# Substitutions in a minibinder against an ssDNA binding protein

Target, an ssDNA binding protein or possibly one domain of it: MEKIYENFKQREVTDEYRKAVGAPSDARFFMDDEGNDWYDLMYKLDSTGKYTVAFYPDGYVSYAATKVAGRHGCDGCSVTQVDTLPGEFKTGVYWFFNRETHSVEERERPTYEEPKRTKEDIMADLLKLQKELQAM

Starting binder, 79 residues: SLTQYEQDLYQELFLASLQPGFDEEAFFREFPPAESVRIFQFFRDVIRNPEDFGVSPDIAARGKVRTGELIAELMRRLQ

Predicted starting complex, target first:
Amino acid sequence: MEKIYENFKQREVTDEYRKAVGAPSDARFFMDDEGNDWYDLMYKLDSTGKYTVAFYPDGYVSYAATKVAGRHGCDGCSVTQVDTLPGEFKTGVYWFFNRETHSVEERERPTYEEPKRTKEDIMADLLKLQKELQAM
Amino acid sequence: SLTQYEQDLYQELFLASLQPGFDEEAFFREFPPAESVRIFQFFRDVIRNPEDFGVSPDIAARGKVRTGELIAELMRRLQ
Repeated sequence: MEKIYENFKQREVTDEYRKAVGAPSDARFFMDDEGNDWYDLMYKLDSTGKYTVAFYPDGYVSYAATKVAGRHGCDGCSVTQVDTLPGEFKTGVYWFFNRETHSVEERERPTYEEPKRTKEDIMADLLKLQKELQAM
Repeated sequence: SLTQYEQDLYQELFLASLQPGFDEEAFFREFPPAESVRIFQFFRDVIRNPEDFGVSPDIAARGKVRTGELIAELMRRLQ
């Protein structure tokens, strides 16, 4: 199974580090729990030809692609690679990374269910929204 | 509060609603009235502070008109 790079977060780096890696003075740095730098890792991942998958702690997939060099950092995500995807990645897919199988799974999109609301409550909210928009 | 999935979906819906081929019937079939209200509340937030969502003022102005139309249509359906 491919390595999982856990919990990338934006981190402060020294001016010496910036100079050593040739980064602009305003560059942001994202590092996983082991200190792997996303700036270095992304080119390595792209060289494999596999799908790079970024996912949140609950497994929800943020993006998946074979080319991730040039993307902004993976703030709040873990990253791994997989050989296959359930389909074409596009905005609105509902995919989760399954750590037990090391695979991306499509799930049925959840419907929002709120505690019982009357038609009158919904109409009141719509009227309020209508007034708010008009006042803009 | 919205999950990350909901934020991604609702922003896509905002942009899709502006396209000439937007299927209103499919939208209302997919999203029950309570969820539609939640979606329209998100649209209002985008319209009010478009820079926070990477949306231009022009797109926000178009969204204001379009969201008003969708709100009115849902109100009609609930009558």

The site had two parts. The target's C-terminal helix presented Ile122, Met123, Leu126, Leu129 and Leu133 to binder helices 3 and 4. A tyrosine-rich patch, including target Tyr56, Tyr60, Tyr94, Arg109 and Tyr112, met binder helices 1 and 2 and the start of helix 3. All structures and outcomes here were computed, and none was measured experimentally.

## G21S+E35W

Binder Gly21 lay in a loop without lasting target contact, while Glu35 formed a salt bridge with target Arg109 and hydrogen-bonded to the Tyr112 backbone. The pair was predicted to benefit binding and was carried forward. Trp35 exchanged those polar bonds for packing against target Thr111 and Tyr112, and binder Tyr5 gained a hydrogen bond to the target's Gly92 backbone. Since Ser21 made no steady contact, the broad indole ring was the likelier cause.

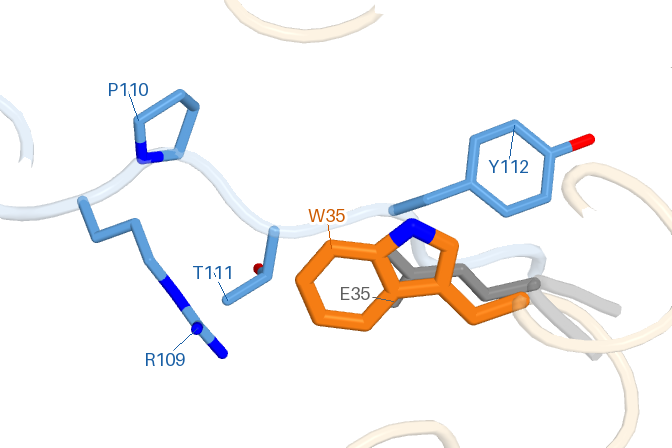
E35W beside target Arg109, Pro110, Thr111 and Tyr112, with the old side chain gray, the new one orange and target residues blue. The close-ups each come from a single predicted structure, whose polar contacts are dashed; the text counts only contacts that most of the models share.

## E12A+F31Y+Q79S

Binder Glu12 grazed target Thr91, Gln79 grazed Lys119, and Phe31 had no steady partner. In the model these substitutions helped binding, and all were kept. Ala12 stayed near target Thr91, Tyr31 brushed Arg109, and Ser79 lost contact. Such faint changes did not explain the gain.

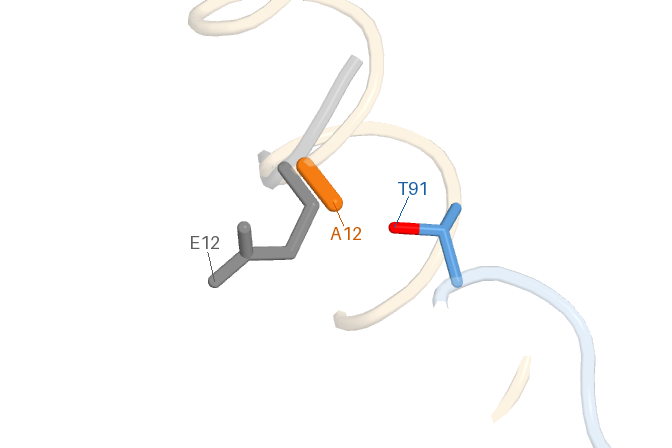
E12A beside target Thr91.

## W35V+G68K

Binder Trp35 rested on target Thr111 and Tyr112, and Gly68 lay near Leu133. Predicted binding fell far below that of the best design so far. Lys68 reached target Leu133, but Val35 held only Tyr112, and binder Tyr5 lost its bond to target Gly92. Valine was probably too small to replace the ring, though lysine may also have cost something.

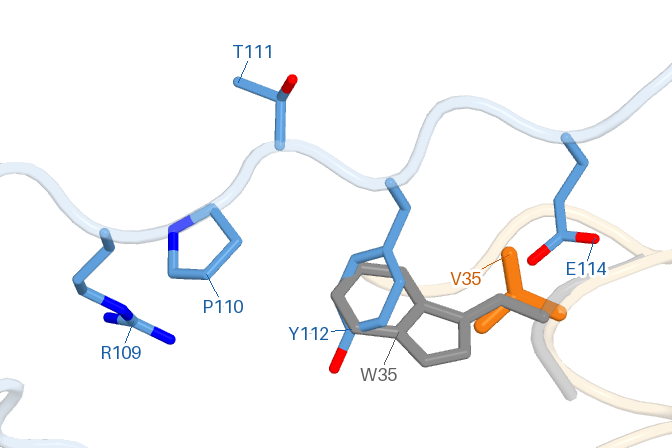
W35V beside target Arg109 to Tyr112 and Glu114.

## R44M+A72N

Binder Arg44 lay along target Leu129, Glu132, Leu133 and Met136, forming a salt bridge with Glu132; Ala72 skimmed Gln130. The computed effect was about neutral, and neither substitution was kept. Met44 preserved the packing, and Asn72 hydrogen-bonded to target Gln130. Either the salt bridge mattered little or the new bond compensated.

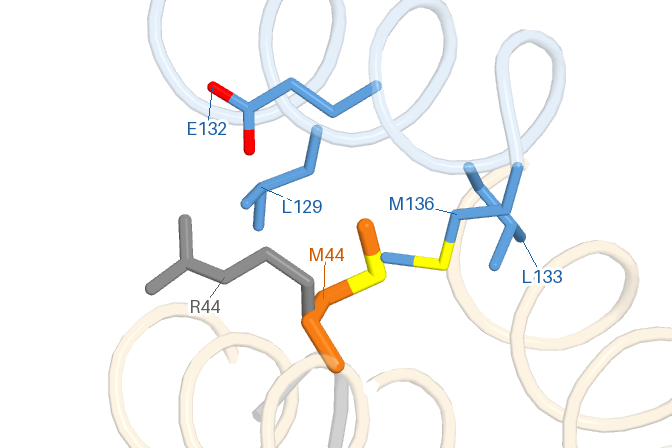
R44M beside target Leu129, Glu132, Leu133 and Met136.

## W35E+Q41R+R44I

Binder Trp35 covered target Thr111 and Tyr112, Gln41 touched Leu129, and Arg44 extended to Glu132 and Met136. This combination hurt predicted binding. Arg41 took over the salt bridge to target Glu132, but Ile44 reached only the two leucines and Glu35 only Tyr112. Moving the charge apparently could not make up for lost packing.

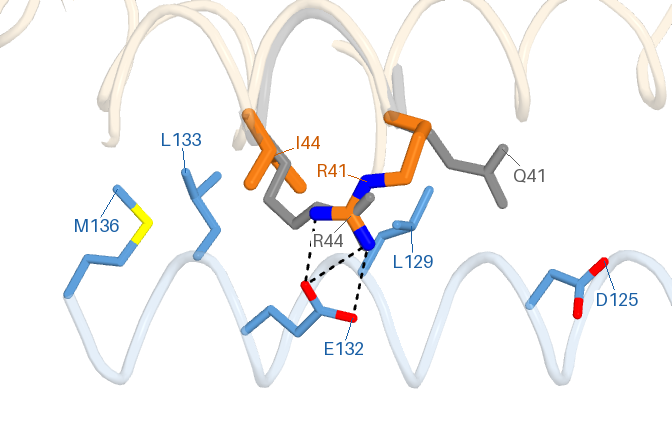
R44I and Q41R beside target Asp125, Leu129, Glu132, Leu133 and Met136.

## D8P+A34M

Binder Asp8 hydrogen-bonded to target Tyr60, while Ala34 sat loosely near Tyr112, Glu114 and Ile122. The variant's modelled binding was much weaker. Met34 reached target Arg117 and Ile122, but Pro8 lost the hydrogen bond and binder Gln4 left target Tyr56 and Tyr60. Proline lacks a backbone NH and may have distorted helix 1.

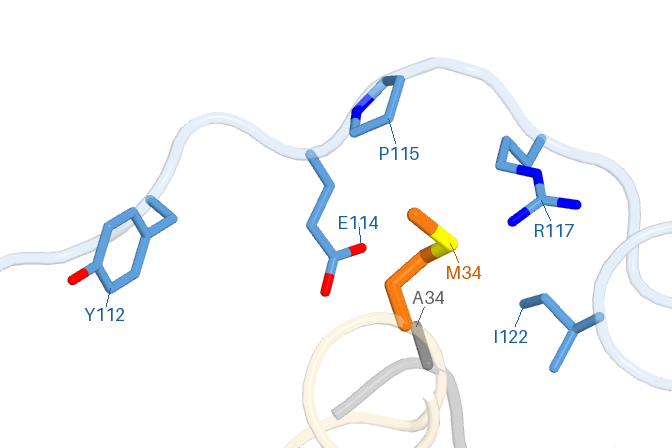
A34M beside target Tyr112, Glu114, Pro115, Arg117 and Ile122.

## Y31F+A34L+L74N

Binder Tyr31 and Ala34 made only light contacts, whereas Leu74 leaned on target Leu126. The set was predicted to be strongly detrimental. Phe31 met target Tyr112 and Leu34 met Lys119, but binder Pro33 lost target Ile122 and Trp35 lost Thr111. Asn74 put a polar amide against target Leu126. Both this mismatch and crowding at position 34 were plausible causes.

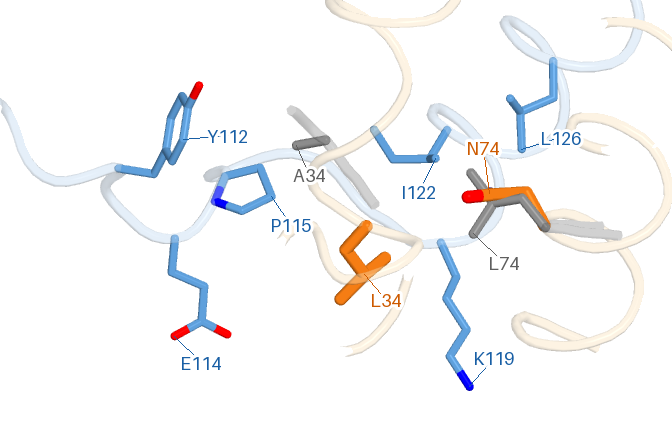
A34L and L74N with target Tyr112, Glu114, Pro115, Lys119, Ile122 and Leu126.

## W35E+R38E+G68A

Binder Trp35 and Arg38 both lay against target Tyr112, and Gly68 was near Leu133. These substitutions badly hurt binding in the model. Both glutamates still touched target Tyr112, Glu35 also through a backbone hydrogen bond, but the Thr111 contact vanished. Ala68 changed little. Two neighboring acids were probably poor partners for an aromatic ring.

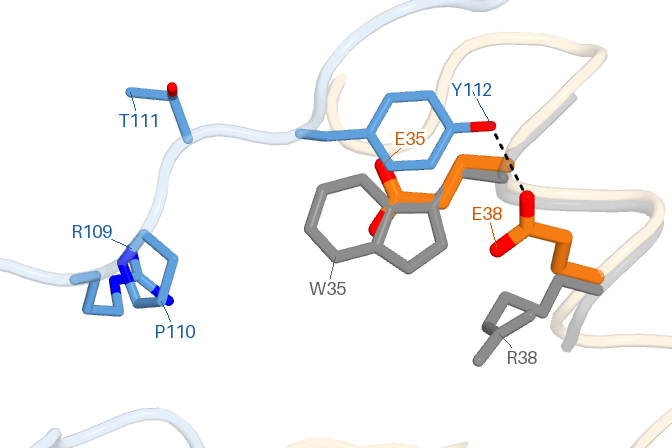
W35E and R38E beside target Arg109, Pro110, Thr111 and Tyr112.

## W35I+I47F

Binder Trp35 spanned target Thr111 and Tyr112, while Ile47 grazed Leu133 and Met136. Expected binding was far lower than for the best design so far. Phe47 packed against target Leu133, but Ile35 missed Thr111, and binder Tyr5 and Glu30 lost their polar bonds to target Arg109. Hydrophobicity alone seemed insufficient at position 35, although Phe47 could have shared the blame.

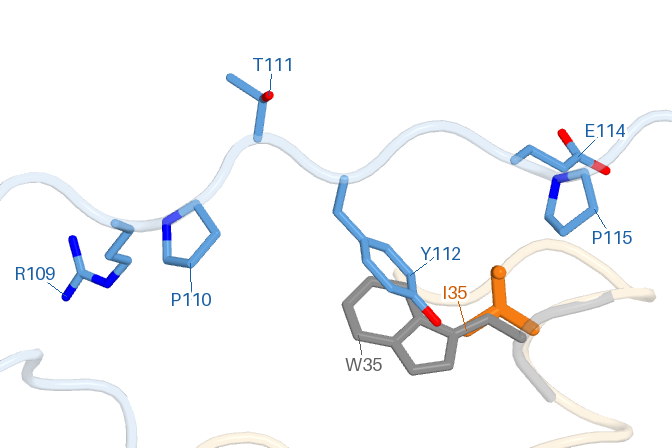
W35I beside target Arg109 to Tyr112, Glu114 and Pro115.

## Q7R+Q11G

Binder Gln7 and Gln11, both in helix 1, had no steady target contact. The pair was computed to be beneficial and joined the design. Neither new residue engaged the target, but nearby Asp8 gained packing against target Tyr60. Helix 1 may have settled differently, though the contacts did not show why.

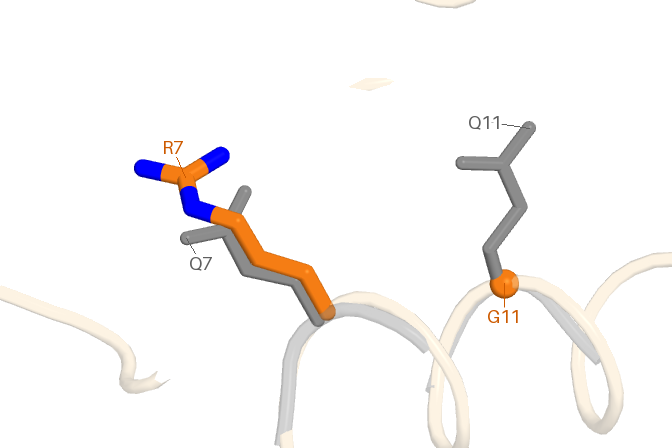
Q7R and Q11G, with no target residue close enough to be drawn.

## W35E+R38Q+S79Q

Binder Trp35 and Arg38 shared target Tyr112, and terminal Ser79 lay near Lys119. The substitutions hurt modelled binding. Glu35 lacked the target Thr111 contact, Gln38 only skimmed Tyr112, and Gln79 added little. Binder Glu30 also lost its salt bridge to target Arg109. Thinner coverage of this loop was the likely cost.

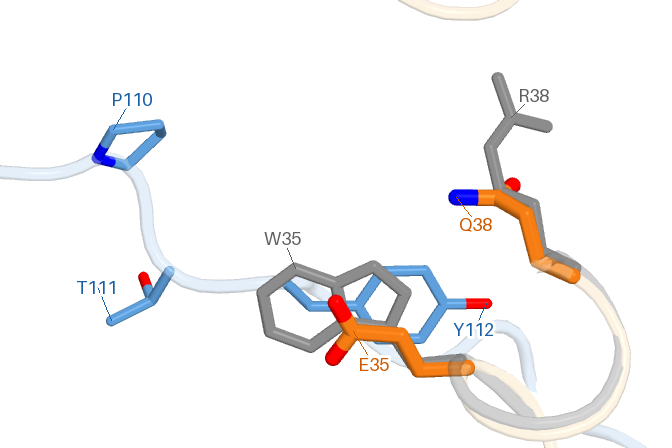
W35E and R38Q beside target Pro110, Thr111 and Tyr112.

## Q4I+Q41F

Binder Gln4 touched target Tyr56 and Tyr60, hydrogen-bonding to the former, and Gln41 rested on Leu129. Predicted binding was lower than for the best design so far. Phe41 added contact with target Asp125. Ile4 kept the packing but could not hydrogen-bond, and binder Asp8 lost its bond to target Ser62. This suggested that helix 1 needed polar partners as well as a close fit.

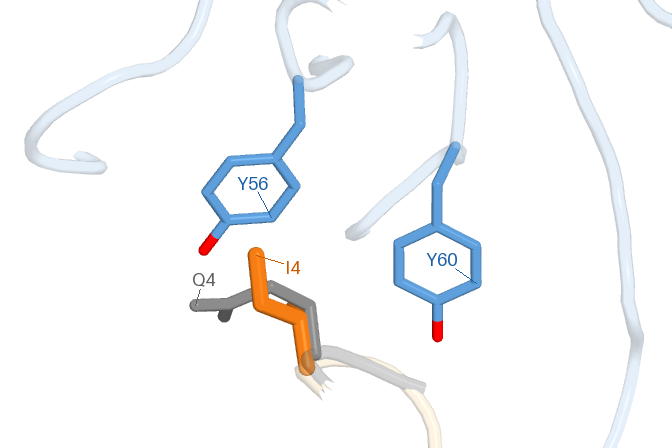
Q4I beside target Tyr56 and Tyr60.

## R38F+R44K

Binder Arg38 lay on target Tyr112, and Arg44 paired with Glu132. The change was predicted to be highly detrimental. Lys44 retained the packing and salt bridge, which cast suspicion on Phe38. That ring touched target Tyr112, but binder Trp35 lost target Thr111 and Tyr5 lost its bond to Arg109.

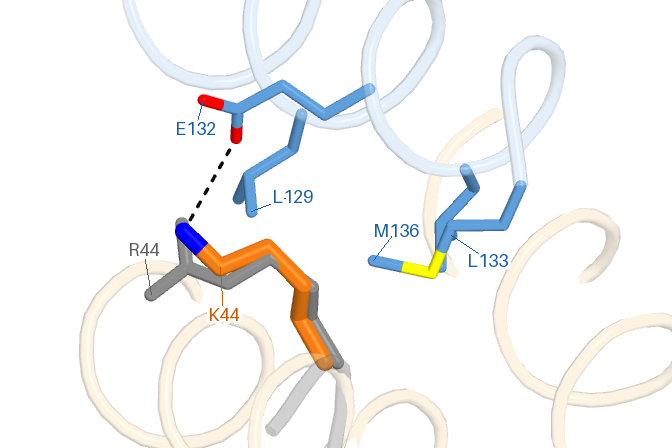
R44K beside target Leu129, Glu132, Leu133 and Met136.

## R38W+M75L

Binder Arg38 contacted target Tyr112, and Met75 sat on Met123 and Leu126. In the calculation, the pair hurt binding severely. Leu75 kept its partners and added target Leu127. With Trp38 came the same Trp35 and Tyr5 losses seen with Phe38, suggesting that a second ring disturbed the fit around target Tyr112.

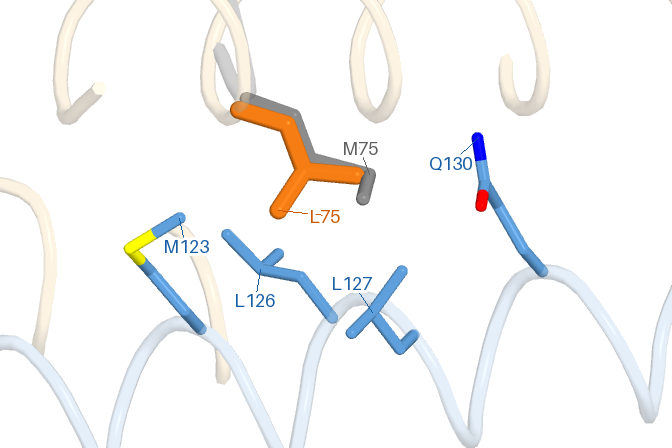
M75L beside target Met123, Leu126, Leu127 and Gln130.

## R38E+R48K+S79Q

Binder Arg38 touched target Tyr112, Arg48 touched Met136, and Ser79 grazed Lys119. Computed binding dropped far below the best design so far. Lys48 kept its partner and Gln79 had none, while Glu38 nearly left target Tyr112. Binder Tyr5 lost its bonds to target Gly92 and Arg109. Arginine's long, flat-tipped cation probably suited the tyrosine ring better than an acid.

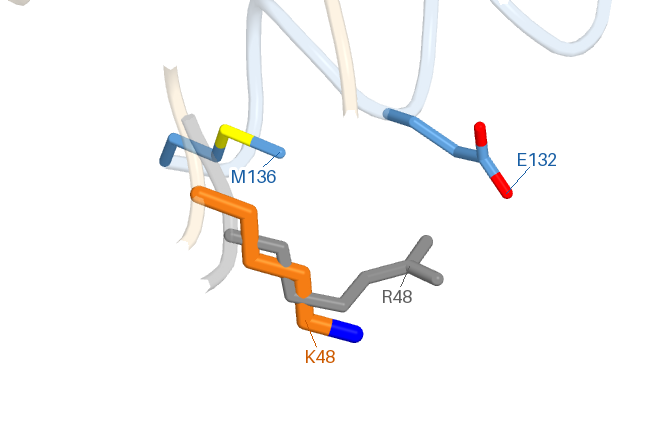
R48K beside target Glu132 and Met136.

## Y5W+A34G

Binder Tyr5 nestled among target Tyr60, Gly92, Tyr94 and Pro110, hydrogen-bonding to Arg109 and the Gly92 backbone. Ala34 skimmed target Tyr112 and Ile122. The predicted effect was roughly neutral, and the pair was not kept. Trp5 filled the same pocket, trading the bond to target Arg109 for one to the Val93 backbone, while Gly34 kept the light contacts. Either hydrogen-bonding ring apparently fitted.

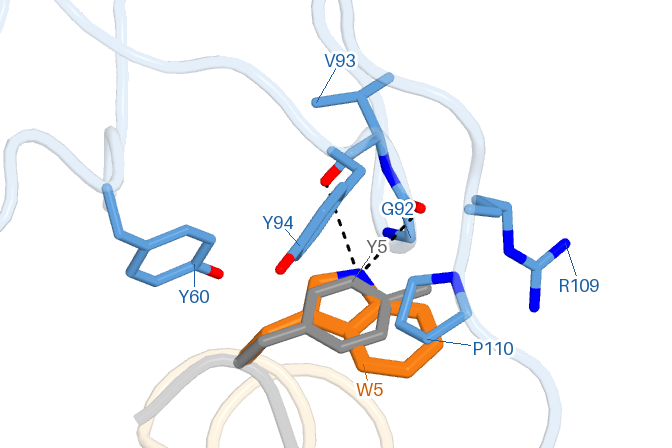
Y5W among target Tyr60, Gly92, Val93, Tyr94, Arg109 and Pro110.

## What the target wants from a binder

The best design overall carried Q7R+Q11G+E12A+G21S+F31Y+E35W+Q79S. It was predicted to bind far better than the start, with a confidently modelled interface.

Final binder: SLTQYERDLYGALFLASLQPSFDEEAFFREYPPAWSVRIFQFFRDVIRNPEDFGVSPDIAARGKVRTGELIAELMRRLS

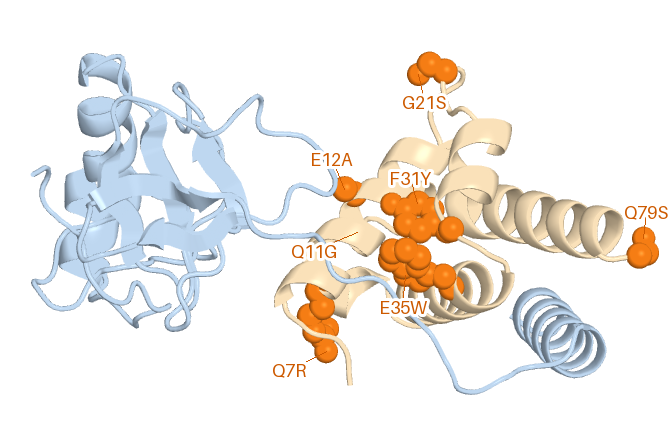
The final complex, with the target pale blue, the binder pale orange and side chains that differ from the start as orange spheres.

No substitution was tried alone, so these preferences are inferences. At the tyrosine-rich patch, the predictions favor hydrogen-bonding Gln4 and Asp8 on the binder, tyrosine or tryptophan at position 5, and Glu30 opposite target Arg109. They also favor binder Trp35 and Arg38 against target Tyr112, as every variant replacing either fared worse.

Along the target's helix, the predictions favor keeping the binder's nonpolar Pro33, Val37, Phe40, Ile71, Leu74, Met75 and Leu78, with a long side chain such as arginine or methionine at position 44. They argue against proline in binder helix 1, bulk at position 34, a ring or acid at 38, and a polar residue at 74. Extra contacts on the target's helix did not rescue variants that loosened the hold on the tyrosine-rich patch.